# Tuning a nanobody against a YCII-related domain-containing protein

Target, a YCII-related domain-containing protein: MFIVTITYTQPIEAIEARTVEHRAWLDQHVASGLIIAAGPMVPRTGGILVVRSGGTKEELETLLKDDPFQVHGLADYTVTEFKAGKLNAALAEFA

Starting nanobody, numbered sequentially along its chain: EVQLVESGGGLVQAGGSLRLSCVASGIDVSKNNMAWYRQPPGNERDWVATIFGSMIAEADSVKGRFTVSRDNAKNTLYLQMNSLEPEDTATYYCWDQKNNIWGQGTLVTVSS

This is the structural model for those sequences.
């Protein structure tokens, strides 16, 4: 599975100007089964994506280049892969 | 210009099998997040299966019966549909996430 850490590098006003596009992009990937969960950090200095297993880190990094926040240079992205050695049964299909 | 063309739909008896094809042009199916959706008569489009690179995801309702795959040399996406049931009756659409482009659809009718 993957954790994507999005760290804002521009003022919140610039982030908010692209938030509708960014959320529409996220909605497509949540609906099509790639993204398990996505949302802003608390406090809002960025966002977190939880991504299902099965792909490679490189494939995911390529996909993330199409995120409106990355297209407009608004954030830095870090992809961390982990093995879900402990997993709640509700998430079994994503491992 | 991006185009997706589905084929392989038809009438099949319950328990039967079909393979749908989606021939793409203007994109590389090996590099895009690609999916199959279906629209039952009188209903909304429902997600069926996704392929992106090495990743495959399937809706719970089709898991174990449907398999998504692709042939990169032919730039073609497939949906192998086994153990078909009358509730699988729908128009099946190929989708390219990057461009948000749909094919014209191919009708699958499963008779009891």
């Amino acid at each position: 599975m993957f954790i994507v850490t999005i760290t804002y590098t521009q003022p919140i006003e610039a982030i908010e100007a692209r938030t509708v596009e960014h959320r529409a992009w996220l909605d497509q990937h949540v609906a099509s089964g790639l993204i398990i969960a996505a949302g802003p950090m608390v406090p809002r200095t960025g966002g977190i994506l939880v991504v299902r297993s099965g792909g490679t880190k490189e494939e995911l990094e390529t996909l993330l280049k199409d995120d409106p926040f990355q297209v407009h240079g608004l954030a830095d992205y870090t992809v961390t892969e982990f093995k879900a050695g402990k997993l709640n049964a509700a998430l079994a299909e994503f491992a | 210009e991006v185009q997706l063309v589905e084929s392989g739909g038809g009438l099949v008896q319950a328990g039967g099998s079909l393979r749908l094809s989606c021939v793409a042009s203007g994109i590389d199916v090996s590099k895009n997040n690609m999916a199959w959706y279906r629209q039952p008569p009188g209903n909304e489009r429902d997600w069926v299966a996704t392929i992106f690179g090495s990743m495959i995801a399937e809706a719970d309702s089709v898991k174990g019966r449907f398999t998504v795959s692709r042939d990169n040399a032919k730039n073609t996406l497939y949906l192998q549909m086994n153990s078909l049931e009358p509730e699988d009756t729908a128009t099946y659409y190929c989708w390219d996430q990057k461009n948000n482009i749909w094919g014209q659809g191919t009708l699958v009718t499963v008779s009891s």

All structures and binding effects here are computational predictions, and none was measured in an experiment.

## CDR2 and its CDR3 neighbours

Does Thr50Ser + Gln97Arg reduce the binder's affinity for the target?

Result: Yes, predicted affinity drops sharply, and the starting design remains the running best. Binder Thr50 in CDR2 hydrogen-bonds to the backbone of target Ser32, while Gln97 in CDR3 hydrogen-bonds to target Gln28 and His29. Serine keeps a hydroxyl, but arginine is longer than glutamine and its side chain cannot accept hydrogen bonds, which may matter here. The mutant cannot be placed reliably, so its contacts are unknown.

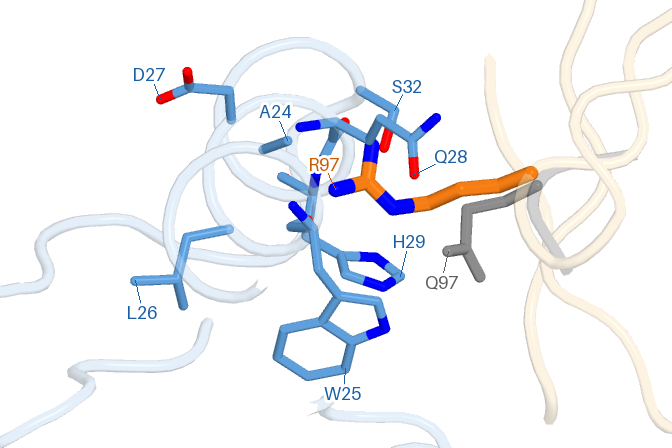
Gln97Arg is overlaid on the earlier pose near target Gln28 and His29, with the old side chain gray, the new one orange and target residues blue. The close-ups each come from a single predicted structure, whose polar contacts are dashed; the text follows the consensus of the predictions, so the two can differ.

True or false: the Ser54Gly + Met55Leu mutant binds less tightly than the running best.

Result: True, it is predicted to bind far less tightly and is dropped. Binder Ser54 hydrogen-bonds to target Glu59 through both backbone and side chain, and Met55 lies against target Leu34, Arg52 and Gly54. Losing a hydroxyl while branching the neighbouring side chain may unsettle CDR2, though no dependable structure shows this.

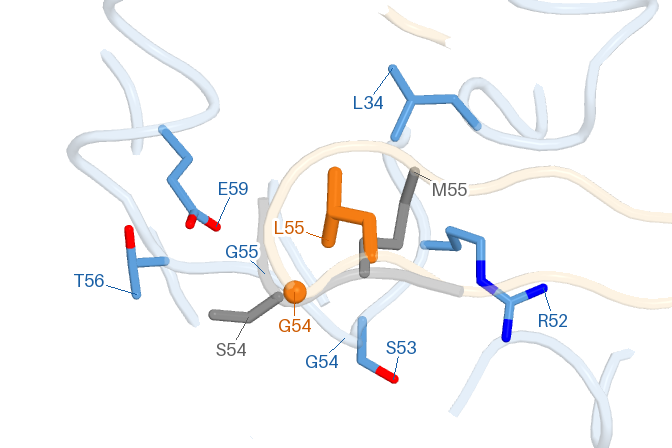
Ser54Gly + Met55Leu is shown with target Leu34, Arg52 and Glu59.

If we make Phe52Trp + Gly53Asn, do we lose affinity?

Result: Yes, computed affinity falls steeply, so neither replacement stays. Binder Phe52 rests against target Glu59 and Leu63, while Gly53 only grazes that glutamate. Both replacements add bulk, and losing glycine restricts the backbone. Crowding is plausible, but the mutant's position is uncertain.

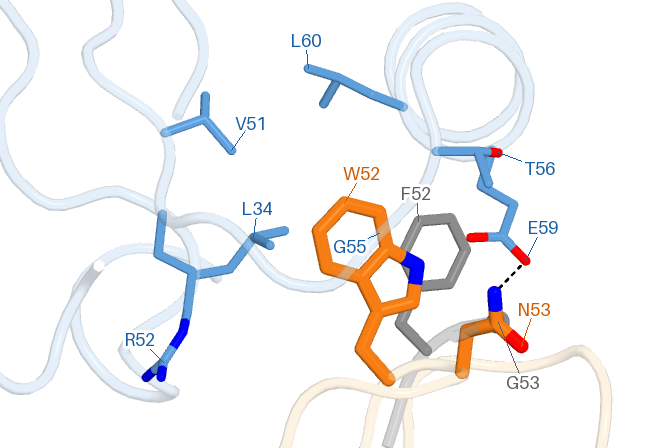
Phe52Trp + Gly53Asn appears beside target Leu34, Glu59 and Leu60.

Could Ala57Ser + Lys98Ile cost the binder some of its grip?

Result: Yes, the modelled grip loosens greatly, and the running best stands. Binder Ala57 touches target Arg52, and binder Lys98 lies against target Asp66. Isoleucine removes a positive charge beside an acid, while serine makes a small nonpolar contact polar. Either could hurt, and the mutant has no clear binding mode to inspect.

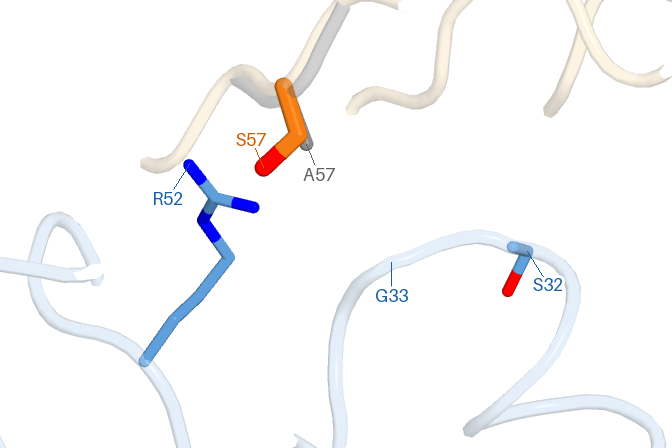
Ala57Ser is overlaid on the earlier pose near target Ser32, Gly33 and Arg52.

What do you predict Ser54Asn + Trp95Asn does to complex formation?

Result: Complex formation is predicted to be strongly disfavoured, and the pair is set aside. Binder Trp95 offers a broad ring to target Gln28, which asparagine cannot match, and replacing binder Ser54 may disturb the hydrogen bonds to target Glu59. The new contacts cannot be modelled with confidence.

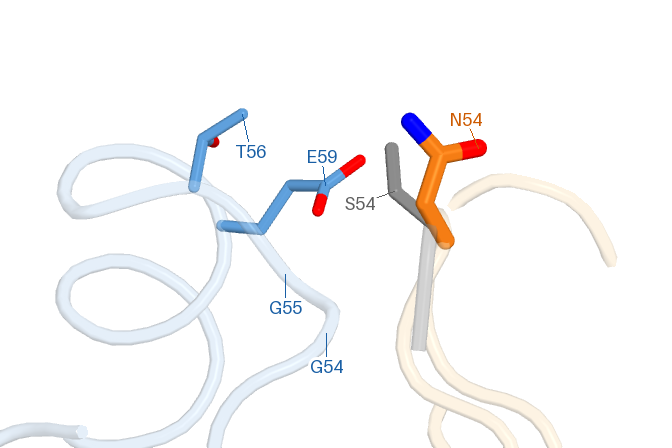
Ser54Asn is drawn with target Gly54, Gly55, Thr56 and Glu59.

## CDR1 beside target His29

Can you tell whether binding gets worse or better with Asn33Leu?

Result: Much better, the prediction says, and this mutant becomes the running best. Binder Asn33 touches and hydrogen-bonds to target His29. Leucine gives up the bond, keeps the touch and also reaches target Leu34 and Leu63. Covering these nonpolar side chains probably outweighs both the lost bond and a lost contact between binder Lys98 and target Asp66.

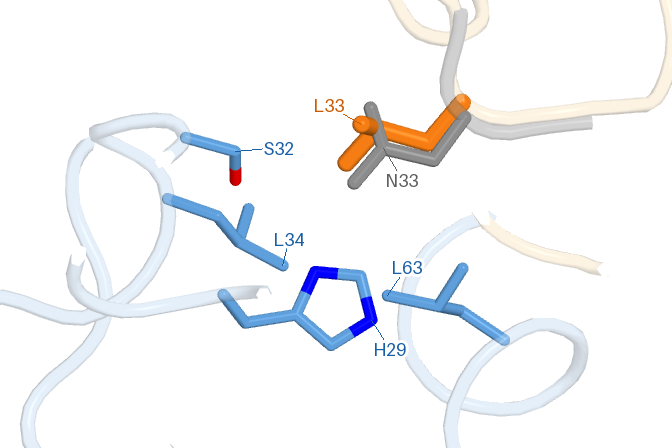
Asn33Leu is shown among target His29, Leu34 and Leu63.

Does Leu33Ile + Ser54Gln reduce the binder's affinity?

Result: Yes, expected affinity decreases greatly, so Leu33 and Ser54 stay. Isoleucine branches nearer the backbone and may fit less well against target His29, Leu34 and Leu63. Glutamine may be too long to mimic serine beside target Glu59. No reliable complex emerges, and neither replacement can be blamed alone.

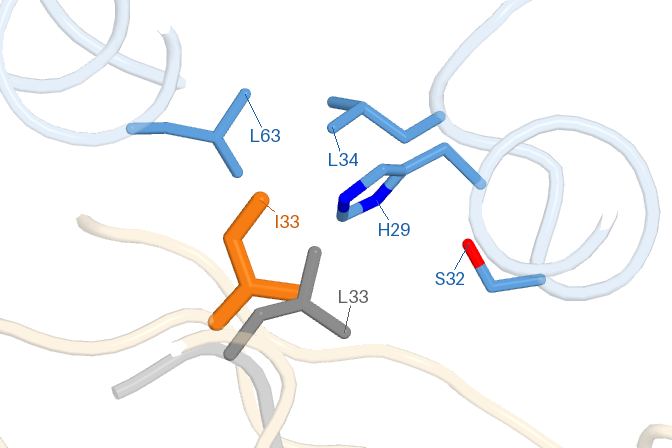
Leu33Ile appears with target His29, Leu34 and Leu63.

## CDR2 along the target helix around Glu59

True or false: the Phe52Tyr + Met55Phe mutant binds less tightly than the running best.

Result: False; it is predicted to bind more tightly, and both replacements carry forward. Binder Tyr52 keeps the ring contacts with target Glu59 and Leu63 and adds hydrogen bonds to their backbone. Binder Phe55 still meets target Leu34 and Arg52, and trades target Gly54 for Phe2, Ser53, Gly55, Glu59 and Leu60. Elsewhere, binder Gln97 gains contact with target Gln28, while binder Leu33 leaves target His29 and binder Ser54 loses a hydrogen bond to target Gly54. The new hydroxyl, the broader packing or both could explain the gain.

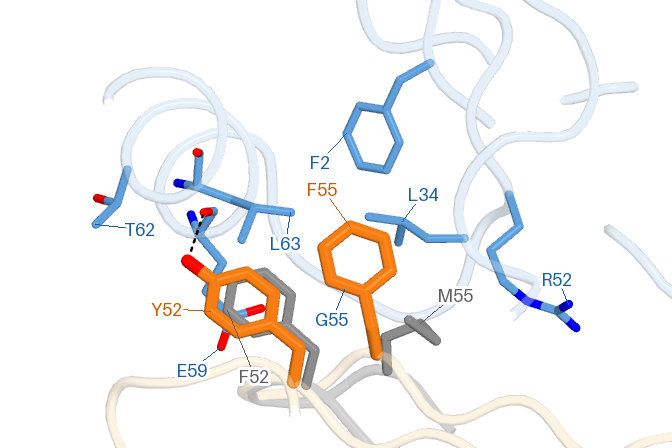
Phe52Tyr + Met55Phe is shown with target Phe2, Leu34, Glu59 and Leu63.

If we make Leu33Val + Tyr52Phe, do we lose affinity?

Result: Yes, predicted affinity falls, and the running best is unchanged. Binder Val33 touches target His29 and Leu34 but no longer reaches Leu63. Binder Phe52 stays against target Glu59 and Leu63 without tyrosine's hydrogen bonds. New contacts from binder Thr50 and Ala57 to the target stretch from Ser32 to Leu34 apparently do not compensate.

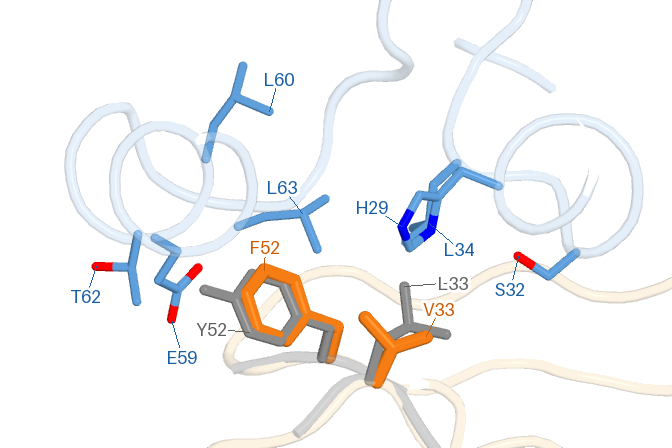
Leu33Val + Tyr52Phe is drawn beside target His29, Leu34, Glu59 and Leu63.

Could Tyr52Trp cost the binder some of its grip?

Result: Yes, the computed grip loosens severely, and Tyr52 is kept. Tryptophan is bulkier and lacks the hydroxyl that probably anchors tyrosine to the backbone of target Glu59 and Leu63. Its own placement is unresolved, but this single replacement suggests that being aromatic is not enough.

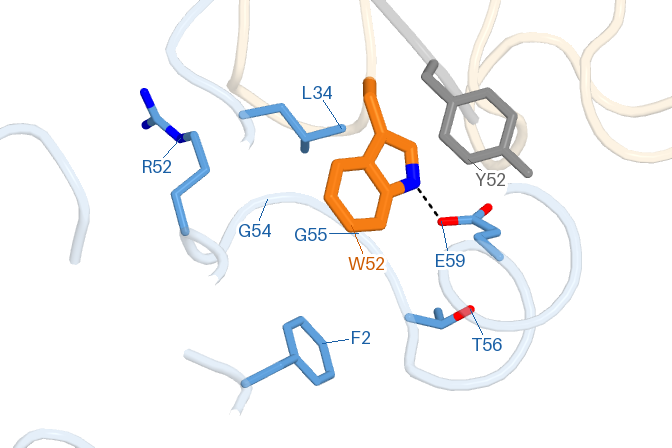
Tyr52Trp appears with target Phe2, Leu34, Arg52 and Glu59.

What do you predict Phe55Leu + Ile56Val does to complex formation?

Result: It is predicted to leave complex formation about the same, and is not adopted. Binder Leu55 contacts only target Arg52 and Gly54, and Val56 loses isoleucine's faint touch on that arginine. Binder Gln97 also stops resting against target Gln28. In return, binder Tyr37 hydrogen-bonds to the backbone of target Ser32, and binder Leu33 and Asp60 meet target His29 and Glu93, respectively. These gains may offset the losses, or the Phe55 ring may matter less than its reach suggests.

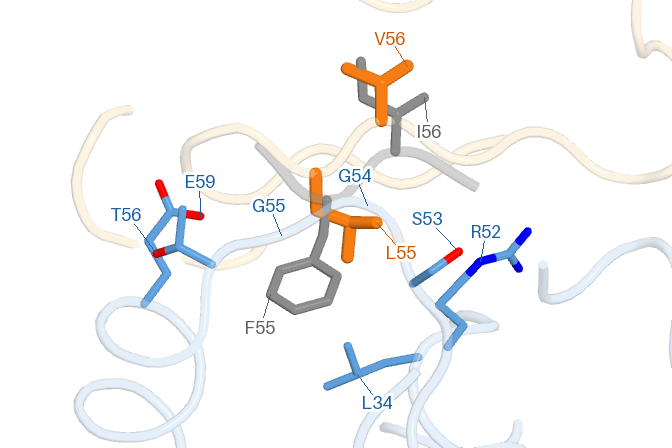
Phe55Leu + Ile56Val is shown near target Leu34, Arg52 and Gly54.

Does binding get worse or better with Tyr52His + Ala57Pro?

Result: Far worse, by prediction, so both are discarded. Histidine is probably too short to reproduce tyrosine's bonds to target Glu59 and Leu63. Proline, replacing the alanine beside target Arg52, constrains the binder's backbone and removes its amide hydrogen. Without a trustworthy structure, both explanations remain tentative.

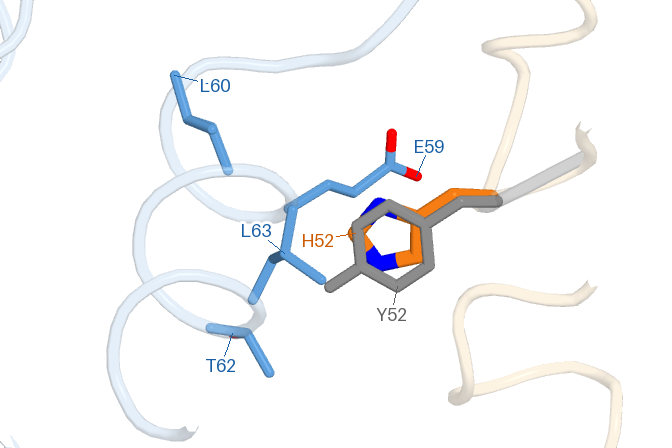
Tyr52His is drawn with target Glu59, Leu60, Thr62 and Leu63.

Does Thr50Val + Tyr52Trp reduce the binder's affinity?

Result: Yes, modelled affinity decreases sharply, and the running best holds. Valine resembles binder Thr50 in shape but has no hydroxyl for the backbone of target Ser32. The mutant finds no convincing fit, yet Tyr52Trp alone already brings a large predicted loss, so valine's own effect is unknown.

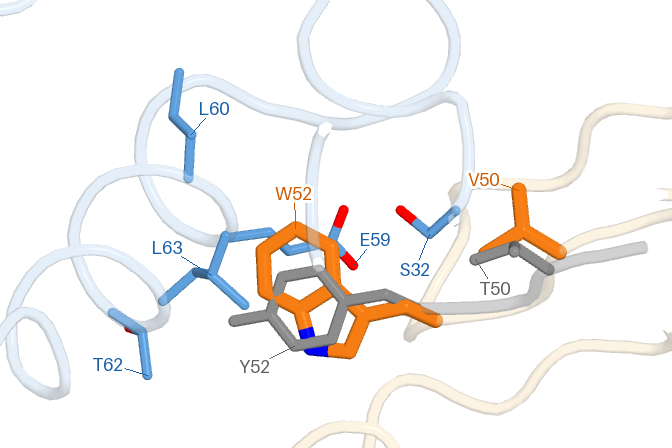
Thr50Val + Tyr52Trp appears beside target Ser32, Glu59 and Leu63.

True or false: the Ser54Gly mutant binds less tightly than the running best.

Result: False; predicted binding is roughly equal, and Ser54 is retained. Glycine keeps the backbone hydrogen bond to target Glu59 and loses the side-chain one. Binder Ala57 gains contact with target Gly33, and binder Lys63 forms a salt bridge with target Glu93. The serine hydroxyl seems dispensable here, or at least replaceable by other contacts.

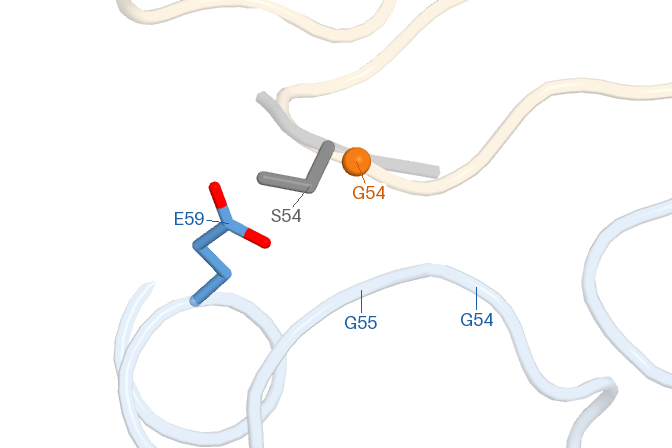
Ser54Gly is shown with target Gly54, Gly55 and Glu59.

If we make Tyr52Arg + Ser54Thr, do we lose affinity?

Result: Yes, expected affinity falls a long way, and neither is kept. Arginine might seem a natural partner for target Glu59, but it sacrifices the ring and hydroxyl that engage this helix. Threonine adds a methyl group near the same glutamate and could crowd it. The mutant's arrangement is too uncertain to check either idea.

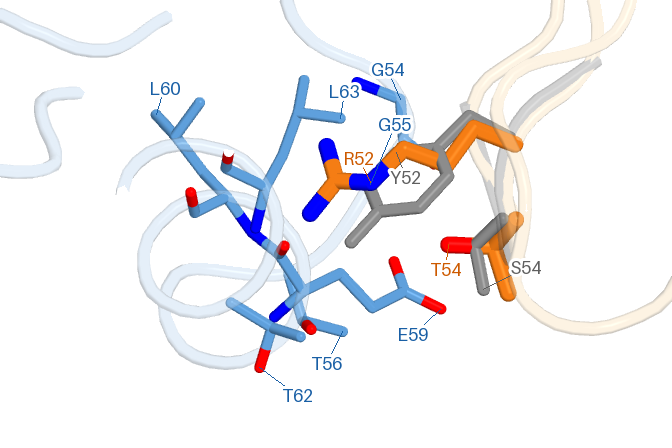
Tyr52Arg + Ser54Thr is overlaid on the earlier pose near target Gly55, Glu59 and Leu63.

## CDR2 by the target loops at Gly33 and Arg52

Could Val29Ile + Ala57Phe cost the binder some of its grip?

Result: No, the predicted grip tightens, making this the running best. Binder Ala57 reaches only target Arg52, whereas Phe57 also covers target Gly33 and Leu34. Binder Trp47, Phe55 and Asp60 gain contacts with target Ala31, Gly54 and Glu93, respectively, while binder Leu33 parts from target Leu34. Binder position 29 has no lasting target contact before or after, so the new ring is a plausible cause, although no mutant isolates it.

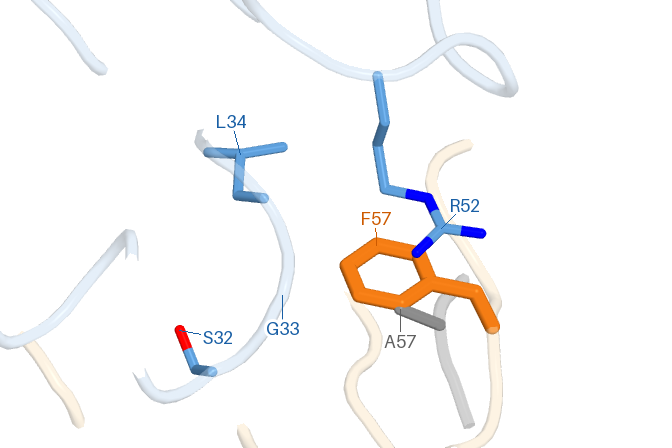
Ala57Phe is drawn among target Gly33, Leu34 and Arg52.

What do you predict Ser54Asp + Phe57Thr does to complex formation?

Result: Complex formation is predicted to be heavily disfavoured, and the mutant is dropped. Aspartate would put a negative charge beside target Glu59, and threonine is probably too small to span target Gly33, Leu34 and Arg52. Repulsion and lost packing are both inferences, since the mutant has no well-defined placement.

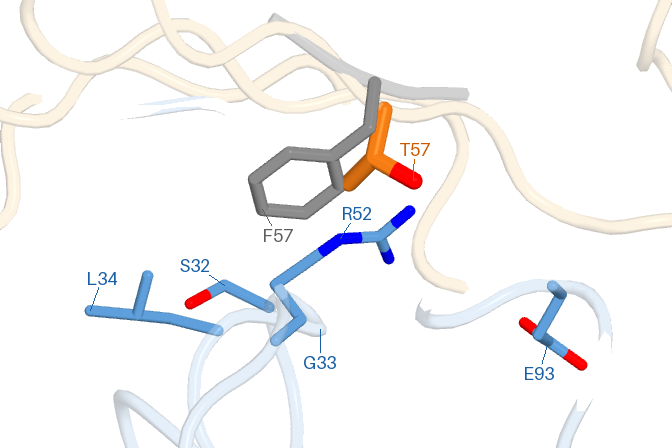
Phe57Thr is overlaid on the earlier pose near target Gly33, Leu34 and Arg52.

## The whole interface

The overall best design carries Val29Ile + Asn33Leu + Phe52Tyr + Met55Phe + Ala57Phe and is predicted to bind far better than the start, with a confidently modelled interface.

Its sequence: EVQLVESGGGLVQAGGSLRLSCVASGIDISKNLMAWYRQPPGNERDWVATIYGSFIFEADSVKGRFTVSRDNAKNTLYLQMNSLEPEDTATYYCWDQKNNIWGQGTLVTVSS

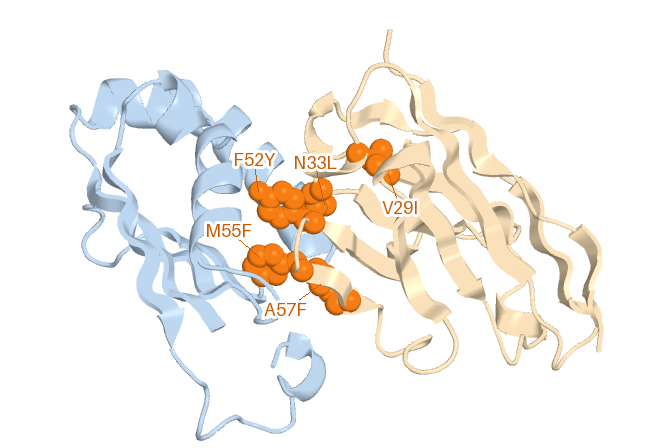
The final complex shows the target in pale blue and the binder in pale orange, with side chains that differ from the start as orange spheres.

The predictions favour an interface centred on an aromatic CDR2. At binder position 52 they prefer tyrosine, which both lies against target Glu59 and Leu63 and hydrogen-bonds to their backbone. Phenylalanines at binder positions 55 and 57 cover target Leu34 and the nearby loops, although each arrives with a second replacement, and leucine at 55 is tolerated alongside Val56. Binder position 54 appears to suit a small residue, serine or glycine, whose backbone bonds to target Glu59.

They also favour leucine at binder position 33, which gives the largest predicted gain. It is not among the final model's steady contacts, so that structure does not explain its value. Around this core, binder Trp47 and Thr50 hydrogen-bond to the backbone of target Ser32, Trp95 rests against target Gln28, and Gln97 bonds to target Gln28 and His29. Keeping these is prudent, though none is tested alone.

The clearest replacement to avoid is tryptophan at binder position 52. The predictions also disfavour mutants with histidine or arginine there, anything larger than serine at 54, or serine, threonine or proline at 57, but those warnings rest on paired replacements.